# Designing a minibinder against an anti-sigma factor antagonist

A tryptophan stands out among the side chains of one largely helical surface of the anti-sigma factor antagonist from Nonomuraea fuscirosea, the target of this 69-residue minibinder. The target sequence may cover just one domain of the protein. Every structure and every effect on binding described here came from computation, with nothing measured in the laboratory.

Target sequence: MDDPEEMVCVVSMSVDGRAWIVQVHGFMDFRHAALLREQVDAVLRGAHVPVLIVDLSTVAFCDSSGLSALVYALRRCRNASTHLILTGVRGTQERWMTITGLSRIFDRRPNVTDALPAAAG

Starting binder: SPRAVIERARREGRSPSEALLEALYDALDRFFERIAERGPDPDDPEVRAAGRYFFDTLRALAEAMERER

Predicted complex (target, then binder):
Amino acid sequence: MDDPEEMVCVVSMSVDGRAWIVQVHGFMDFRHAALLREQVDAVLRGAHVPVLIVDLSTVAFCDSSGLSALVYALRRCRNASTHLILTGVRGTQERWMTITGLSRIFDRRPNVTDALPAAAG
Amino acid sequence: SPRAVIERARREGRSPSEALLEALYDALDRFFERIAERGPDPDDPEVRAAGRYFFDTLRALAEAMERER
Repeated sequence: MDDPEEMVCVVSMSVDGRAWIVQVHGFMDFRHAALLREQVDAVLRGAHVPVLIVDLSTVAFCDSSGLSALVYALRRCRNASTHLILTGVRGTQERWMTITGLSRIFDRRPNVTDALPAAAG
Repeated sequence: SPRAVIERARREGRSPSEALLEALYDALDRFFERIAERGPDPDDPEVRAAGRYFFDTLRALAEAMERER
């Protein structure tokens, strides 16, 4: 990535097909927040899965537009009966979520492996 | 207000948490828009009002999600 303020989303599916994984790299800000919303919409139009994981471990910066995109993702997931899990929330983003109280509405796990759904039905 | 959102949702046959989540999305956007326009001054009445609405809506949403679990 040549631009340090660029944002890239990498989309994959878990091996067992039960989770979509959206890995966000770079700046989740007012210029790029629409990309996250677009990726969430796209995966939810695809094969239905019980879990969507948004991995924030490589997010370098997040502003209010980025936080709004996460709330959008929660709304979309609840409407689709898909459970949203955030992984890799750390540092300033974790502090922001605690201070704002947003931690109360997001299910957070340390990493993607910990967020993968169990085989139980 | 969050109470009004809940009352409207129930009248329309919608889940309170679904309606509150919609309201939260708008409330967060407005809160940070006011901060961007006017600065993060907690004594600014528009910033304070938007923040109060956001926090009240978030509290109501968390409680509604717990009840619907």

The starting binder had no reliably predicted position on the target. Each variant was built on the running best and compared with it, and all substitutions were in the binder.

## Leu21Lys + Leu28Val

Leu21Lys + Leu28Val ranked worse than the starting design, which remained the running best. Both positions lay in the binder's second helix, where one leucine became charged and the other gave way to a smaller, branched side chain. Neither design could be placed with confidence, so contacts could not explain the decline.

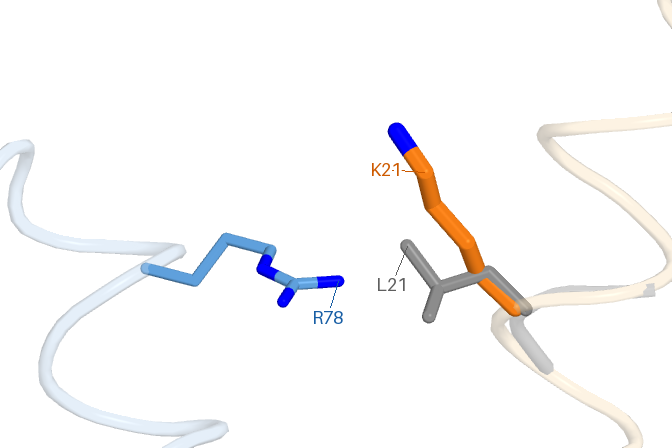
Leu21Lys near target Arg78, with the old binder laid onto the new pose, the old side chain in gray, the new one in orange and target residues in blue. Throughout, dashed lines are the polar contacts of just the one model drawn; the discussion ignores those that don't recur across predictions.

## Glu18Asn + Leu58Ile

With Glu18Asn + Leu58Ile, the binder came out ahead in the prediction, and this variant became the running best. A credible pose now emerged. Asn18, in the second helix, only grazed target Arg75, Arg78 and Asn79, while Ile58, in the third, rested against target Gly101 and Leu102. That nonpolar spot plausibly suited isoleucine, but with no earlier pose for comparison, neither substitution could take the credit.

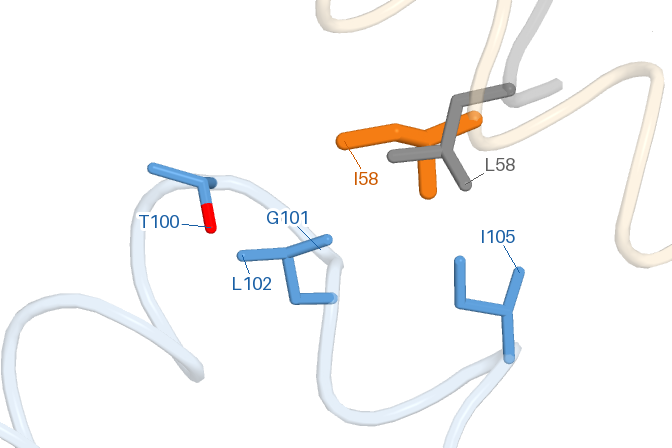
Leu58Ile with target Thr100, Gly101, Leu102 and Ile105.

## Phe32Trp + Leu61Tyr

Phe32Trp + Leu61Tyr left the binder far less likely to bind, by the model, and was discarded. Phe32, in the second helix, had nestled against target Ser64, Leu67 and Trp96, and Leu61, in the third, against target Ile105. The variant had no dependable pose. Both replacements were bulkier and carried a polar group, which these mostly hydrophobic contacts may not have accommodated.

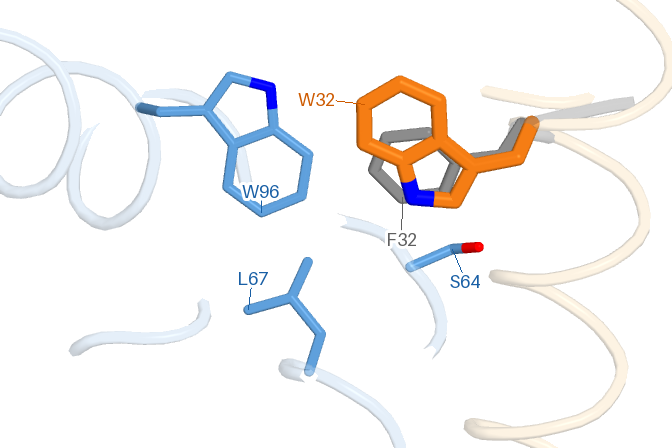
Phe32Trp with target Ser64, Leu67 and Trp96, the variant laid onto the earlier design's pose.

## Phe55Asp + Glu68Met

Computed binding fell sharply with Phe55Asp + Glu68Met, so the running best stood. In the third helix, Phe55 had lain against target Thr100, and Glu68 had formed a salt bridge with target Arg78. The variant put a charge in place of a packing ring and removed the charge from an ion pair. Either could have explained why it no longer settled into a clear pose.

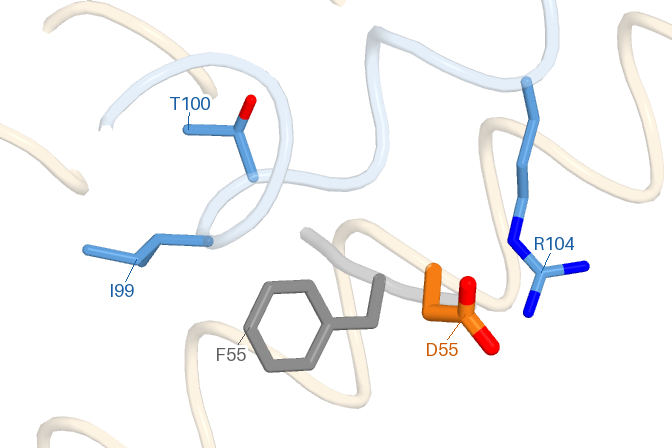
Phe55Asp with target Ile99, Thr100 and Arg104.

## Phe54Tyr

Phe54Tyr ranked about level with the running best and was not kept. The tyrosine, in the third helix, preserved the phenylalanine's packing against target Thr100 and added a hydrogen bond to that residue's backbone. Elsewhere, binder Leu21 reached target Arg78, and binder Asp29 hydrogen-bonded to target Ser68. These additions brought no clear benefit, perhaps because a new hydrogen bond often just replaces one with water.

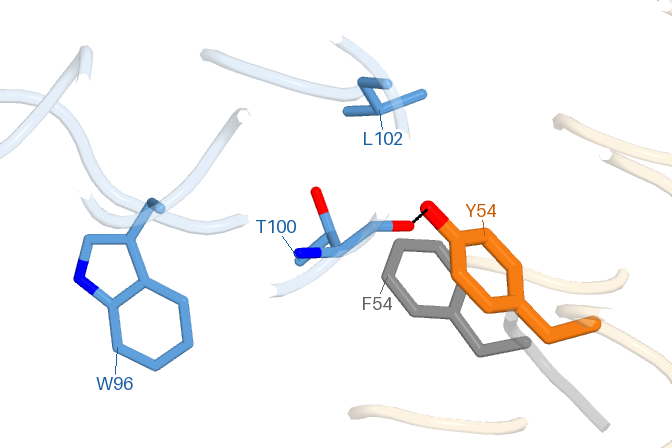
Phe54Tyr with target Trp96, Thr100 and Leu102.

## Leu21Val + Glu22Asp

Leu21Val + Glu22Asp raised computed binding, and both substitutions were carried forward. Each shortened a side chain in the second helix without changing its character. Val21 leaned on target Arg75 as leucine had, and Asp22 retained the glutamate's salt bridge to the same arginine. In the third helix, binder Ile58 gained contact with target Thr100. The shorter side chains may have let the binder sit closer, although their separate effects were unknown.

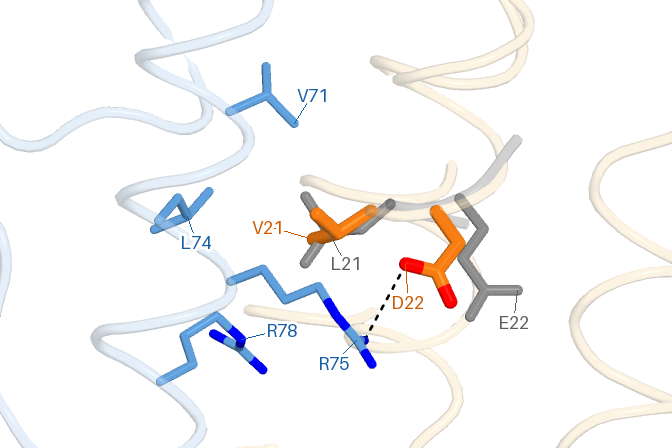
Leu21Val + Glu22Asp with target Val71, Leu74, Arg75 and Arg78.

## Phe55Val + Ala62Val

Phe55Val + Ala62Val came out behind in the prediction and was dropped. Val55 scarcely reached target Thr100, which the phenylalanine had packed against, while Val62, farther along the third helix, met target Arg104 just as alanine had. Binder Ile58 also lost touch with Thr100, though binder Phe54 picked up target Leu102. Thinner coverage of the threonine was a plausible cause.

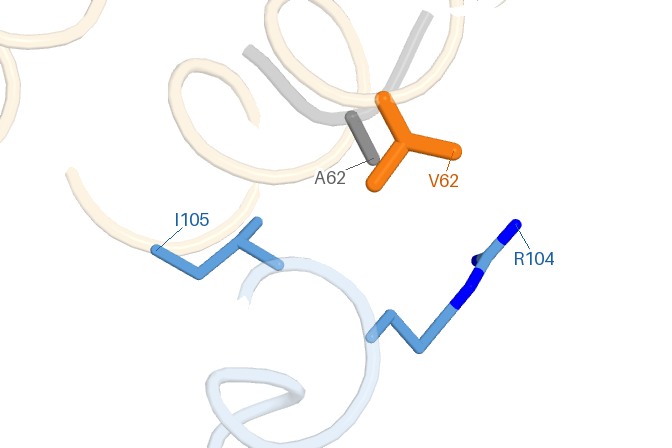
Ala62Val with target Arg104 and Ile105.

## Asp29Asn

Asp29Asn made the binder more likely to bind, by the model, and gave a new running best. The aspartate, in the second helix, had made no consistent contact with the target, whereas the asparagine hydrogen-bonded to target Ser68. Binder Tyr25 also gained packing against target Arg75. Here the improvement belonged to a single substitution. A neutral amide can both donate and accept hydrogen bonds and costs less to pull out of water than a carboxylate, which probably suited this spot.

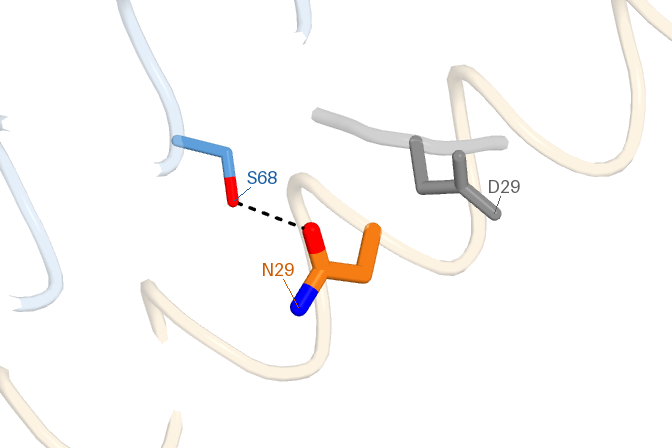
Asp29Asn with target Ser68.

## Phe32Tyr + Ala62Lys

Phe32Tyr + Ala62Lys ranked far worse, and neither substitution was retained. Tyr32 still touched target Ser64 but lost the phenylalanine's contact with target Trp96. Lys62 lay against target Arg104 as alanine had, but brought its own positive charge close to the arginine's. Lost aromatic packing and charge repulsion were both reasonable explanations.

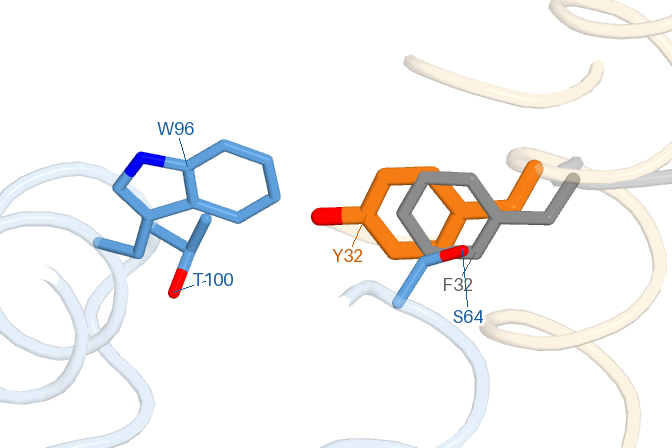
Phe32Tyr with target Ser64, Trp96 and Thr100.

## Asn18Arg + Tyr25Ser

Computed binding went down with Asn18Arg + Tyr25Ser, leaving the running best unchanged. Asn18 had by now been hydrogen-bonding to target Arg78, and the arginine replacing it bonded to that residue's backbone and touched target Asn79. Tyr25, in the second helix, had spread across target Ser68, Val71, Tyr72 and Arg75, whereas serine merely brushed Val71 and Arg75. Binder Asp22 also stopped packing against Arg75. Removing the broad ring looked costly, though the added positive charge may have contributed.

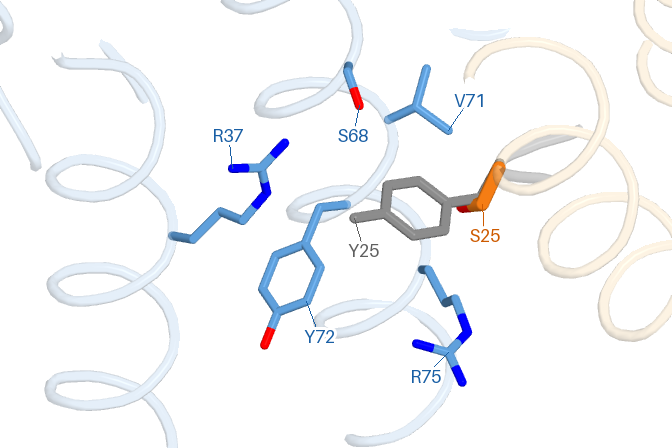
Tyr25Ser with target Arg37, Ser68, Val71, Tyr72 and Arg75.

## Val21Leu + Phe32Leu

Val21Leu + Phe32Leu fell behind the running best in the prediction and was set aside. Leu21 kept the valine's contacts with target Leu74 and Arg75 and extended to target Arg78. Leu32 held on to target Ser64 but no longer reached Trp96. Contacts also disappeared between binder Asp22 and target Arg75, and between binder Leu28 and target Leu67. The extra reach at position 21 apparently did not offset looser packing along the helix.

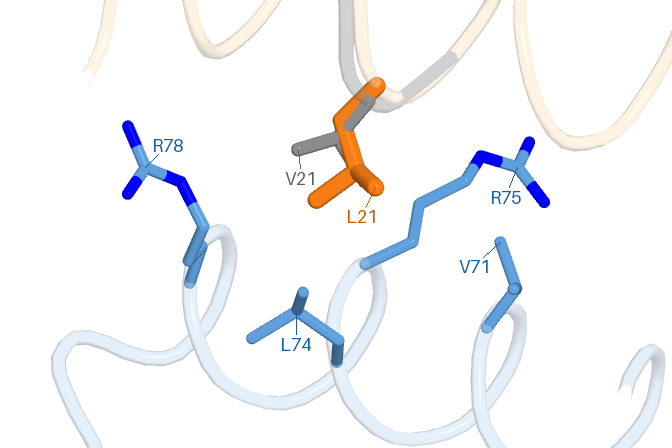
Val21Leu with target Val71, Leu74, Arg75 and Arg78.

## Asp22Ile + Leu61Ser

By the model, Asp22Ile + Leu61Ser was much less likely to bind, and it was rejected. Asp22 had sat against target Arg75 and Leu61 against target Ile105, but the variant could not be positioned reliably. Isoleucine removed a negative charge beside an arginine, and serine removed most of a hydrophobic side chain, so both contacting helices may have lost support.

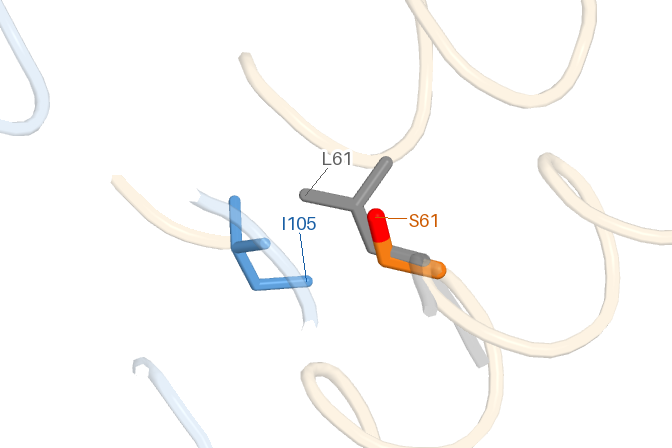
Leu61Ser with target Ile105, the variant laid onto the earlier design's pose.

## Asn18Arg + Val21Leu

Asn18Arg + Val21Leu ranked worse and was not adopted. In place of the asparagine's hydrogen bond to target Arg78, Arg18 bonded to that residue's backbone and put two positive charges close together. Leu21 again added Arg78 to the valine's contacts with target Leu74 and Arg75. Repulsion or crowding could have been responsible. Since both substitutions had now lost ground in two pairings, but never alone, the blame could not be divided.

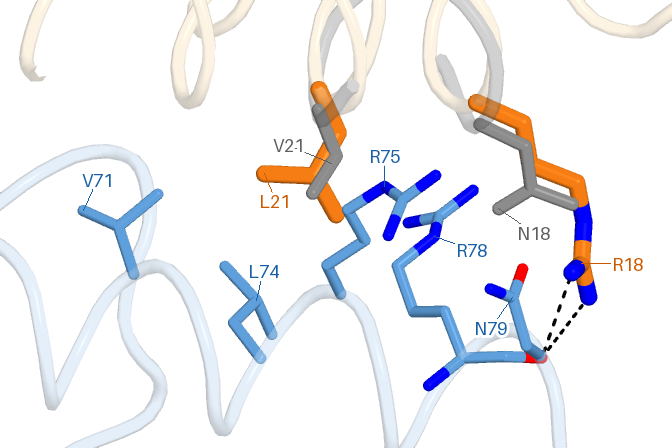
Asn18Arg + Val21Leu with target Val71, Leu74, Arg75, Arg78 and Asn79.

## Ile58Leu + Ala62Ile

Computed binding went up with Ile58Leu + Ala62Ile, and the variant took over as the running best. Leu58, the starting residue restored, kept the isoleucine's contacts with target Gly101 and Ile105 but gave up Thr100 and Leu102. Ile62 packed against target Arg104, offering more nonpolar surface than alanine.

The rest of the interface shifted too. Binder Arg14 gained a hydrogen bond to target Asn79, and binder Phe32 regained target Leu67. Binder Leu28 moved from Leu67 to target Val71, which binder Leu24 no longer touched. The gain may have reflected better overall seating, and neither substitution could be credited alone.

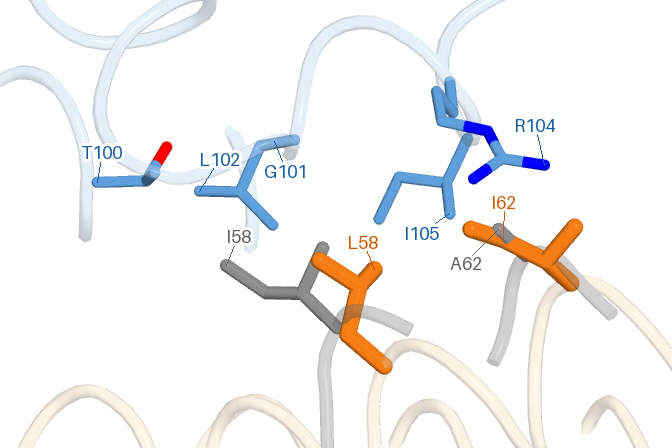
Ile58Leu + Ala62Ile with target Thr100, Gly101, Leu102, Arg104 and Ile105.

## Phe32Tyr + Leu58Phe

Phe32Tyr + Leu58Phe came out far behind in the prediction and went no further. Phe32 had fitted against target Ser64, Leu67 and Trp96, and Leu58 against target Gly101 and Ile105. No trustworthy pose survived the change. A hydroxyl near the tryptophan, a large ring near the glycine, or both may have spoiled the fit.

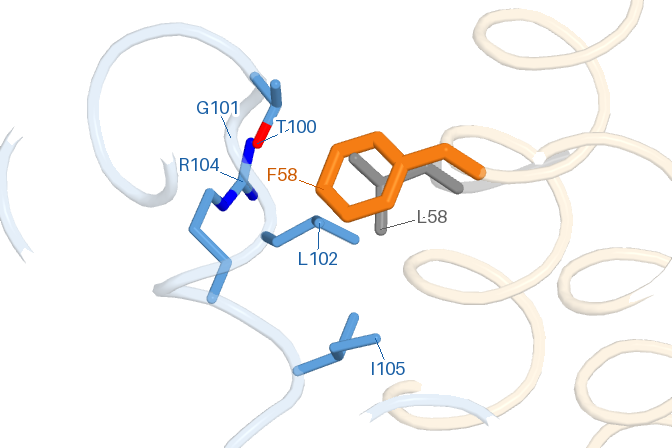
Leu58Phe with target Thr100, Gly101, Leu102, Arg104 and Ile105.

## Arg14Pro + Phe55Gln

Arg14Pro + Phe55Gln lowered computed binding steeply, so the running best was retained. Arg14, in a binder loop, had hydrogen-bonded to target Asn79, while proline made no lasting contact and may have constrained the loop. Gln55 traded the phenylalanine's packing on target Thr100 for a hydrogen bond to its backbone, which evidently did not make up for what the pair removed.

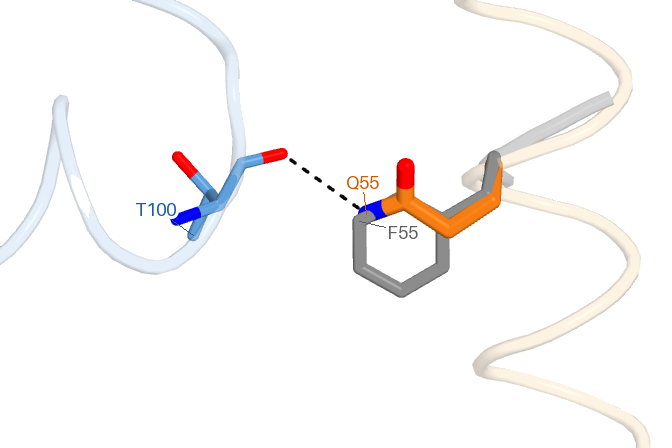
Phe55Gln with target Thr100.

## The resulting design

The best design overall was the one reached with Ile58Leu + Ala62Ile. It differed from the start by Glu18Asn + Leu21Val + Glu22Asp + Asp29Asn + Ala62Ile, ranked far better, and had a confidently predicted interface.

Final binder: SPRAVIERARREGRSPSNALVDALYDALNRFFERIAERGPDPDDPEVRAAGRYFFDTLRALIEAMERER

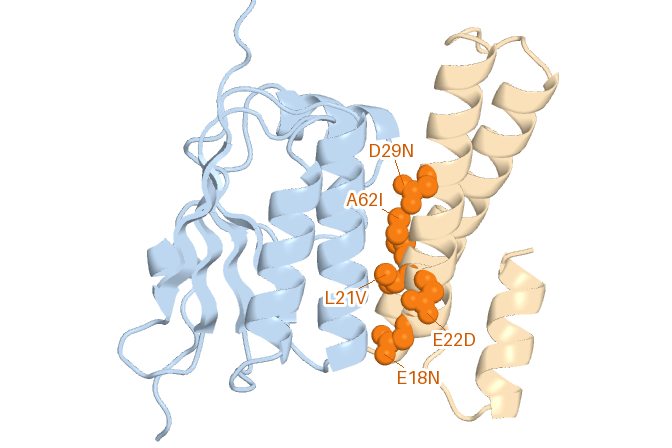
The whole final complex, with the target in pale blue, the binder in pale orange and side chains that differ from the start as orange spheres.

## What the predictions favored at this site

The predictions favored two binder helices presenting hydrophobic side chains. On the second helix, Phe32 met target Ser64, Leu67 and Trp96, Leu28 met Ser68 and Val71, and Tyr25 covered Val71, Tyr72 and Arg75. A compact Val21 fitted against target Leu74, Arg75 and Arg78. On the third helix, Phe54 and Phe55 covered target Thr100, Leu58, Leu61 and Met65 gathered around Ile105, and Ile62 lay along Arg104.

Near the target's arginines, the preferred polar residues were neutral or acidic: binder Ser17, Asn18 and Glu68 at Arg78, and Asp22 at Arg75. Binder Arg14 and Asp22 hydrogen-bonded to target Asn79. The clearest single preference was for asparagine over aspartate at binder position 29, facing target Ser68.

Most other lessons came from paired substitutions and were less certain. Every variant that replaced binder Phe32, Phe55 or Leu61 ranked worse, as did the one that shrank Tyr25. The predictions also argued against positive charges at binder positions 18 and 62, beside target arginines, and against giving up aromatic packing for a hydrogen bond.